# Fitting a minibinder to a bacterial HIT domain-containing protein

A proline lodged within a helix marks this site on the target, a bacterial HIT domain-containing protein. Hydrophobic and charged side chains surround it, and the helix runs out into a terminal loop. Every structure and effect on binding described here comes from computation rather than a laboratory test.

Target sequence: MFTLHSRLEQDTIPVADLGVSRLCMMNDARYPWFILIPRVGGITELYELEQEVLVQVMKESCALAEAMMQAFHGQKMNVAALGNIVPQLHIHHVVRAEGDAAWPAPVWGVGQTEPMGTAQARARIQVLLPELITRLPDLAVA

Starting binder sequence: MKLKLEFELDLKVELSDEALQALENFFKRMEELFERVKKAKGKYSEKEKKEVQSEIVEEFKELLKKMPEENDPEFYKMFKEIVKEFRKVLQ

The proline is the target's P130, and the binder faces it with helices 2 and 3. Edits are always in the 91-residue binder, so any residue numbered above 91 is the target's. Each round is compared with the current lead, initially the starting design.

## Round 1

Binder L64 rests against Q126, F79 against P130 and I133, and K80 against I133 while hydrogen-bonding to the L139 backbone. Would L64G+F79L+K80R be predicted to bind less well?

Yes, far less well. L79 keeps the same partners and R80 adds a hydrogen bond to the P137 backbone, but G64 loses Q126, and K61 lets go of V127. Glycine may both remove packing and loosen helix 2, though the edits cannot be judged separately.

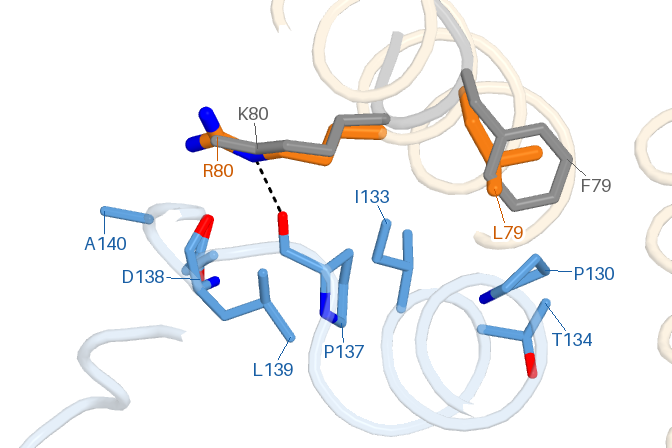
K80R and F79L near target P130, I133, P137 and L139, with old side chains gray, new ones orange and target residues blue. Throughout, dashed lines are the polar contacts of just the one model drawn; the text goes by what most predictions agree on, which may be fewer bonds.

## Round 2

F60 lies on P130, D72 forms a salt bridge with R122, and K84 touches P137 and pairs with D138. Suppose F60W+D72S+K84T were introduced: what would happen to predicted binding?

It would weaken sharply. W60 still meets P130, but S72 only grazes Q126 and T84 only grazes P137. Short, neutral side chains cannot replace those charge pairs at opposite ends of the site, which plausibly explains the loss.

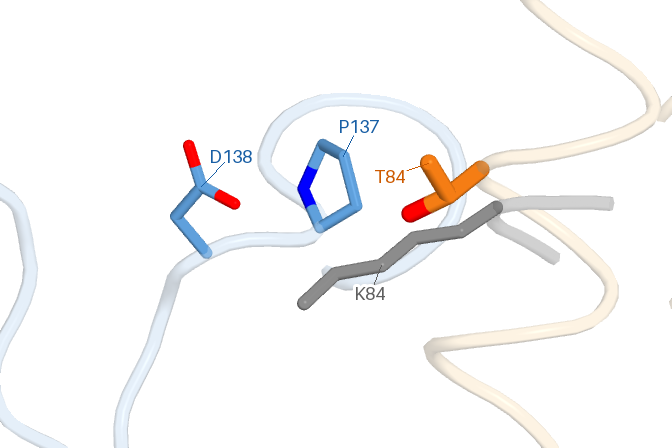
K84T beside target P137 and D138.

## Round 3

In helix 3, V83 sits against I133 and T134, while R87 hydrogen-bonds to the T134 backbone and leans on P137. Is V83I+R87P likely to strengthen binding?

No, it probably weakens it greatly. Neither new residue holds a steady contact, and the binder shifts on the target. Proline cannot supply arginine's hydrogen bond and may distort the helix, while isoleucine could crowd its neighbors.

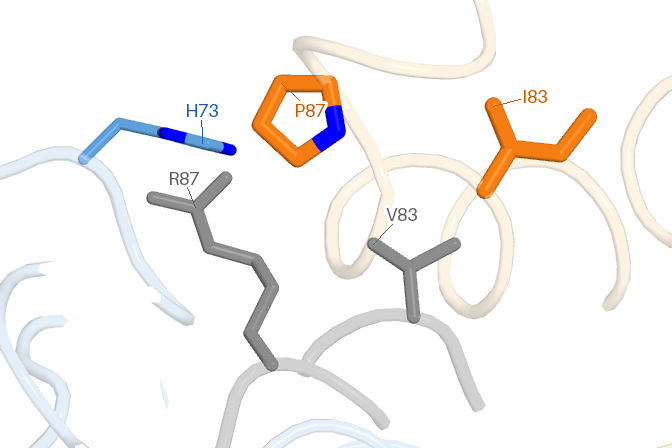
V83I and R87P with target H73, the old binder overlaid on the new pose.

## Round 4

P73 and K77, both in helix 3, have no lasting contact with the target. With P73K+K77N, does the modelled binder become less sticky?

No, it becomes stickier, and this variant is now the current lead. K73 lies against V141, which N77 just brushes, while Y76 gains I133 and F79 gains T134. Lysine's long hydrocarbon stem suits a valine neighbor, and removing proline may also help the helix settle, although neither edit is tested alone.

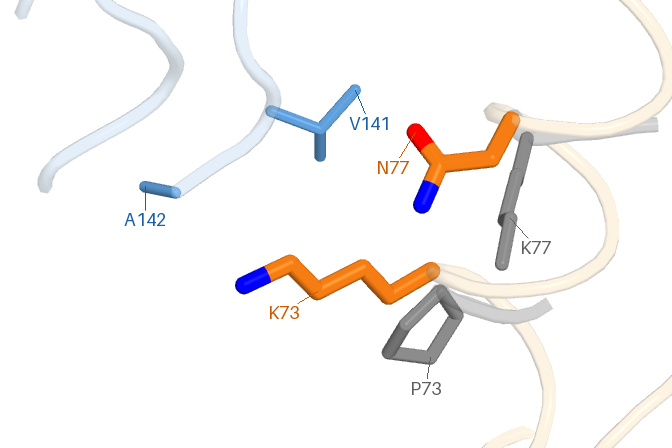
P73K and K77N near target V141 and A142.

## Round 5

D72 pairs with R122, and K80 contacts I133 and the L139 backbone. If the binder carried D72E+K80P, would its computed binding get stronger?

No, it would weaken a great deal. E72 keeps the salt bridge and adds a hydrogen bond to Q126. P80 still touches I133 but loses L139, and the contacts of L64 with Q126, K73 with V141 and V83 with I133 disappear. A proline in mid-helix, unable to bond to the target's loop, is the likelier cause.

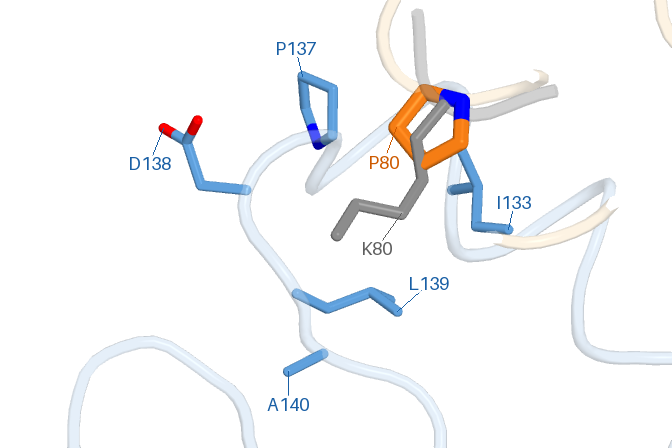
K80P near target I133, P137 and L139.

## Round 6

K61 in helix 2 touches V127, hydrogen-bonds to its backbone and pairs with E131. D72 holds R122, and V83 meets I133 and T134. Would K61W+D72Q+V83H be expected to bind less well?

Yes, far less well. No reliable placement on the target emerges, so the new contacts are unknown. Removing charge pairs while pushing bulky rings into the interface may be too disruptive.

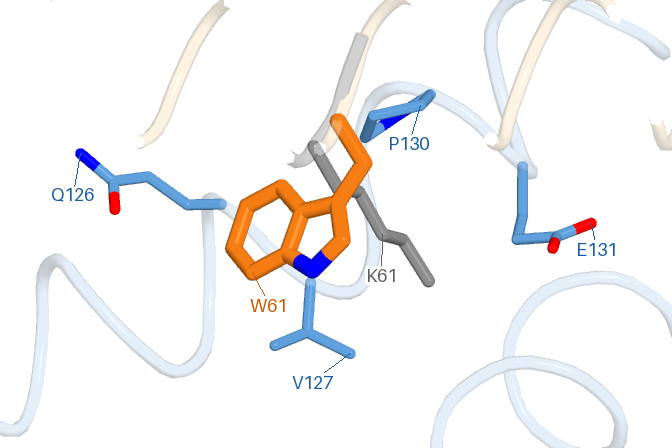
K61W with target Q126, V127, P130 and E131.

## Round 7

In the current lead, E69 and D72 both form salt bridges with R122, and E69 also lies against it. Suppose E69M+D72T were introduced: how would predicted binding respond?

It would weaken. M69 still rests on R122, but T72 merely skims Q126, and K73 loses V141. The target's arginine is left without either acidic partner, a likely reason for the decline.

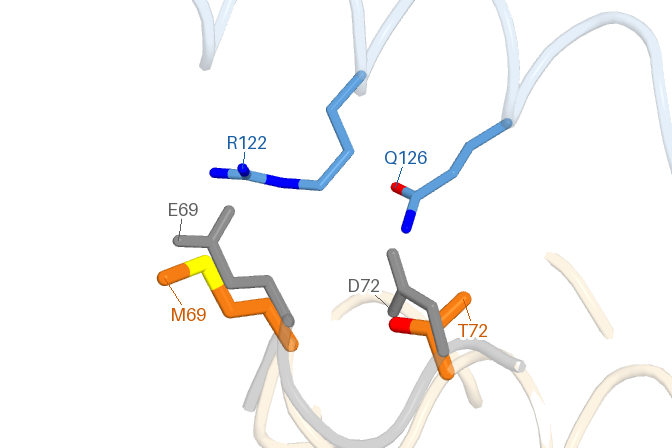
E69M and D72T beside target R122 and Q126.

## Round 8

D72 pairs with R122, while R87 contacts P137 and the T134 backbone. Is D72E+R87Q likely to strengthen binding?

No, it is probably neutral, and the current lead stays. E72 preserves the salt bridge and hydrogen-bonds to Q126, and Q87 keeps the bond to T134 but not the P137 contact. Retaining this polar chemistry may be enough, even as K50 loses target E66, L64 loses Q126 and K73 loses V141. The tolerance of D72E here points to K80P as the trouble in round 5.

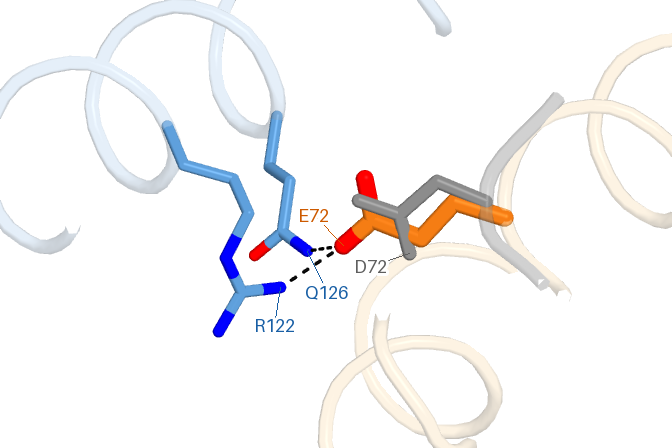
D72E beside target R122 and Q126.

## Round 9

V57 touches P130 and E131, F79 spans P130, I133 and T134, and R87 reaches T134 and P137. With V57L+F79M+R87N, is the binder predicted to become less sticky?

Yes, less sticky. L57 keeps its partners, but M79 loses T134, N87 only brushes P137, and V83 parts from I133 and T134. Asparagine seems too short for the backbone bond that glutamine manages, and methionine may fill the hydrophobic patch less well than a ring.

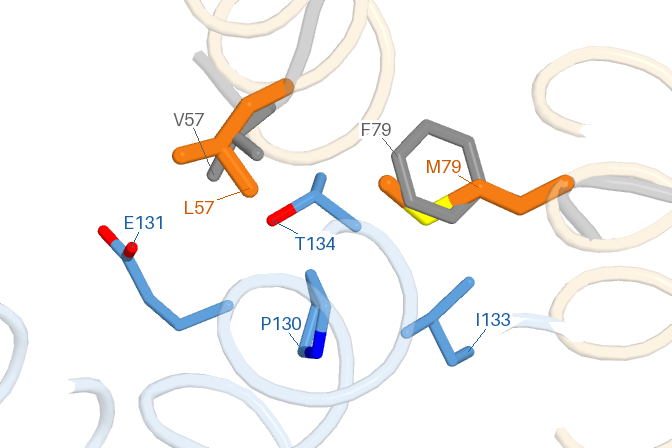
F79M and V57L near target P130, E131, I133 and T134.

## Round 10

Q53 in helix 2 hardly reaches T134, K61 engages V127 and E131, and E69 pairs with R122. If the binder carried Q53L+K61Q+E69A, would its modelled binding get stronger?

Yes, it would, and this variant becomes the current lead. L53 settles on T134, Q61 hydrogen-bonds to the backbones of Q126 and V127 while touching P130, and A69 stays against R122. Closer packing and backbone bonding may outweigh the lost salt bridges, though no single edit can take the credit. With D72 present, the acid at position 69 appears dispensable.

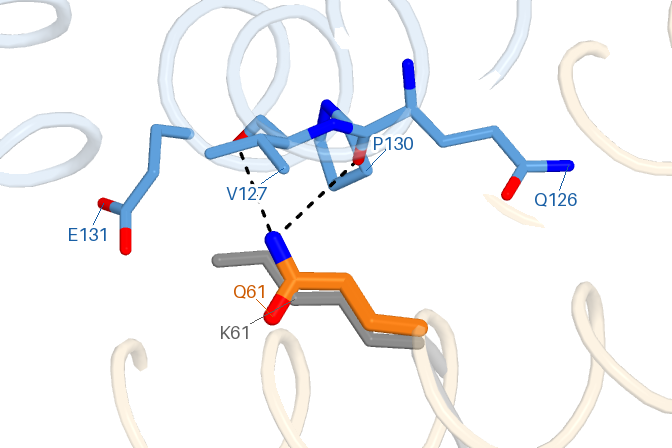
K61Q among target Q126, V127, P130 and E131.

## Round 11

K28 in helix 1 has no stable target contact, the loop residue M67 hydrogen-bonds to R122 through its own backbone, and R87 meets T134 and P137. Would K28R+M67V+R87K be predicted to bind less well?

No, about as well, so the current lead is kept. R28 stays clear of the target, and V67 retains a bond that needs no particular side chain. K87 loses P137 but still reaches the T134 backbone, suggesting again that a long hydrogen-bond donor suffices.

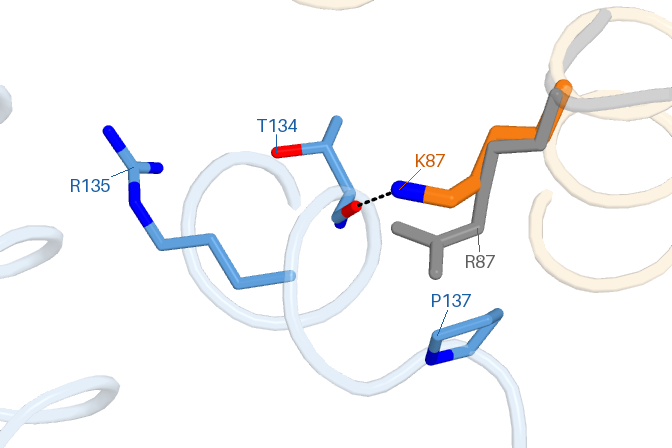
R87K near target T134, R135 and P137.

## Round 12

Neither F27 in helix 1 nor V89 in helix 3 holds on to the target. Suppose F27K+V89L were introduced: what would the prediction for binding be?

Probably little change at all, leaving the current lead in place. Both new residues remain off the interface, which likely explains the result, although L53 slips off T134.

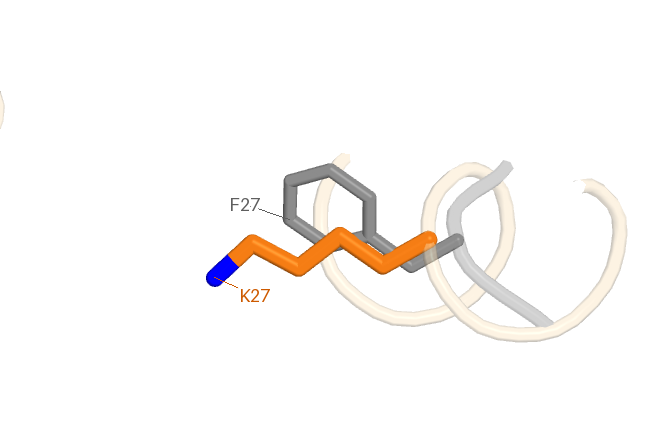
F27K, with no target residue near enough to draw.

## Round 13

S45 in a loop and K47 in helix 2 also lack steady target contacts. Is S45T+K47E likely to strengthen binding?

No, it is probably neutral, and the edits are dropped. Neither T45 nor E47 engages the target, so even a charge reversal seems to matter little here.

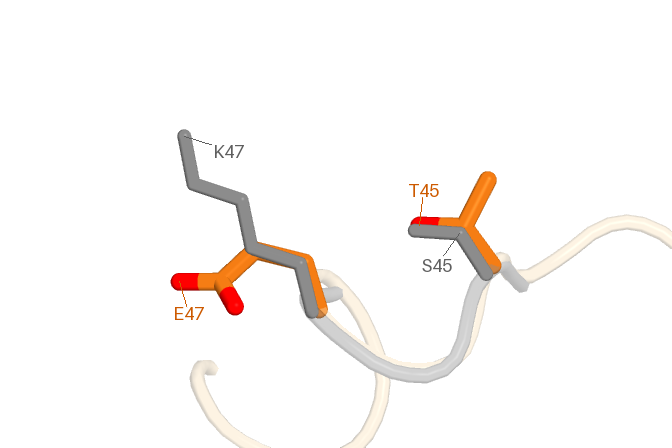
S45T and K47E, with no target residue close enough to show.

## Round 14

D72 pairs with R122, and K80 meets I133 and the L139 backbone. With D72A+K80H, does the binder become less sticky in the model?

Yes, much less sticky. H80 lies against I133, P137 and L139 and hydrogen-bonds to the P137 and L139 backbones. However, A72 makes no lasting contact, M67 loses R122, Q61 loses Q126 and K73 loses V141. Removing the remaining acid beside R122 may loosen that whole end, though histidine could share the blame.

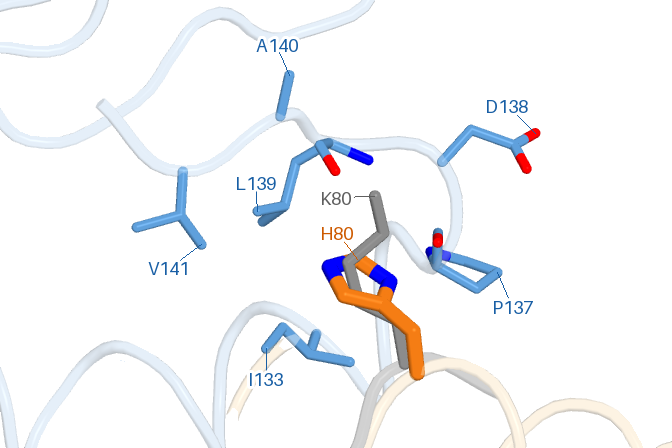
K80H near target I133, P137 and L139.

## Round 15

Q61 bonds to the Q126 and V127 backbones and touches P130, while Y76 covers L129, P130 and V141. If the binder carried Q61W+Y76L, would its predicted binding get stronger?

No, it would weaken instead. W61 rests on V127 without the hydrogen bonds, and M67 loses its bond to R122. L76 keeps tyrosine's partners, so the contacts point more toward position 61, although the smaller leucine may also contribute.

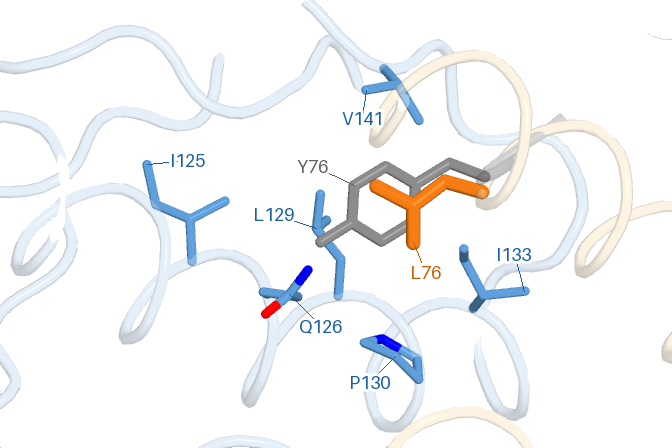
Y76L near target L129, P130 and V141.

## Round 16

S54 in helix 2 grazes target Q70, L64 rests on Q126, and R87 meets T134 and P137. Would S54I+L64P+R87V be expected to bind less well?

Yes, far less well. The binder adopts a different pose, with I54 on P130, V87 on I133 and P64 making no steady contact. Proline probably disturbs helix 2, and valine's side chain cannot hydrogen-bond to T134.

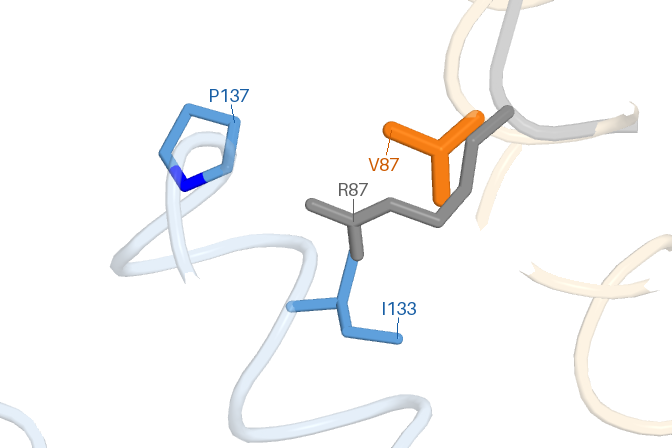
R87V near target I133 and P137, with the old binder superimposed on the new pose.

## The best design

The best design comes from round 10 and carries Q53L+K61Q+E69A+P73K+K77N. It is predicted to bind better than the starting design, and its interface is modelled with confidence.

Final binder sequence: MKLKLEFELDLKVELSDEALQALENFFKRMEELFERVKKAKGKYSEKEKKEVLSEIVEEFQELLKKMPAENDKEFYNMFKEIVKEFRKVLQ

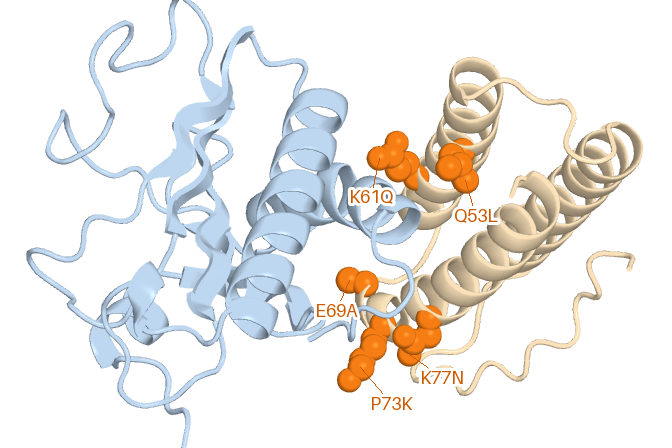
The final complex, with the target pale blue, the binder pale orange and side chains that differ from the start as orange spheres.

## What this target wants

The predictions favor hydrophobic cover over the target's L129, P130, I133 and T134, supplied by binder L53, V57, F60, Y76, F79 and V83. Beside it, L64 rests on Q126 and K73 on V141.

Around that core, they favor an acid at binder position 72 for R122, glutamine at 61 for the Q126 and V127 backbones, and a long donor at 87 (arginine, lysine or glutamine) for the T134 backbone. K80 and K84, which hold the target's terminal loop at L139 and D138, are best kept. Alanine serves at 69, and the positions tried away from the interface are tolerant.

The predictions disfavor proline or glycine in the contacting helices, a neutral residue at 72, tryptophan at 61, larger side chains at 83 and short ones at 87. Because the edits come in groups, these preferences remain inferences, firmest where several rounds agree.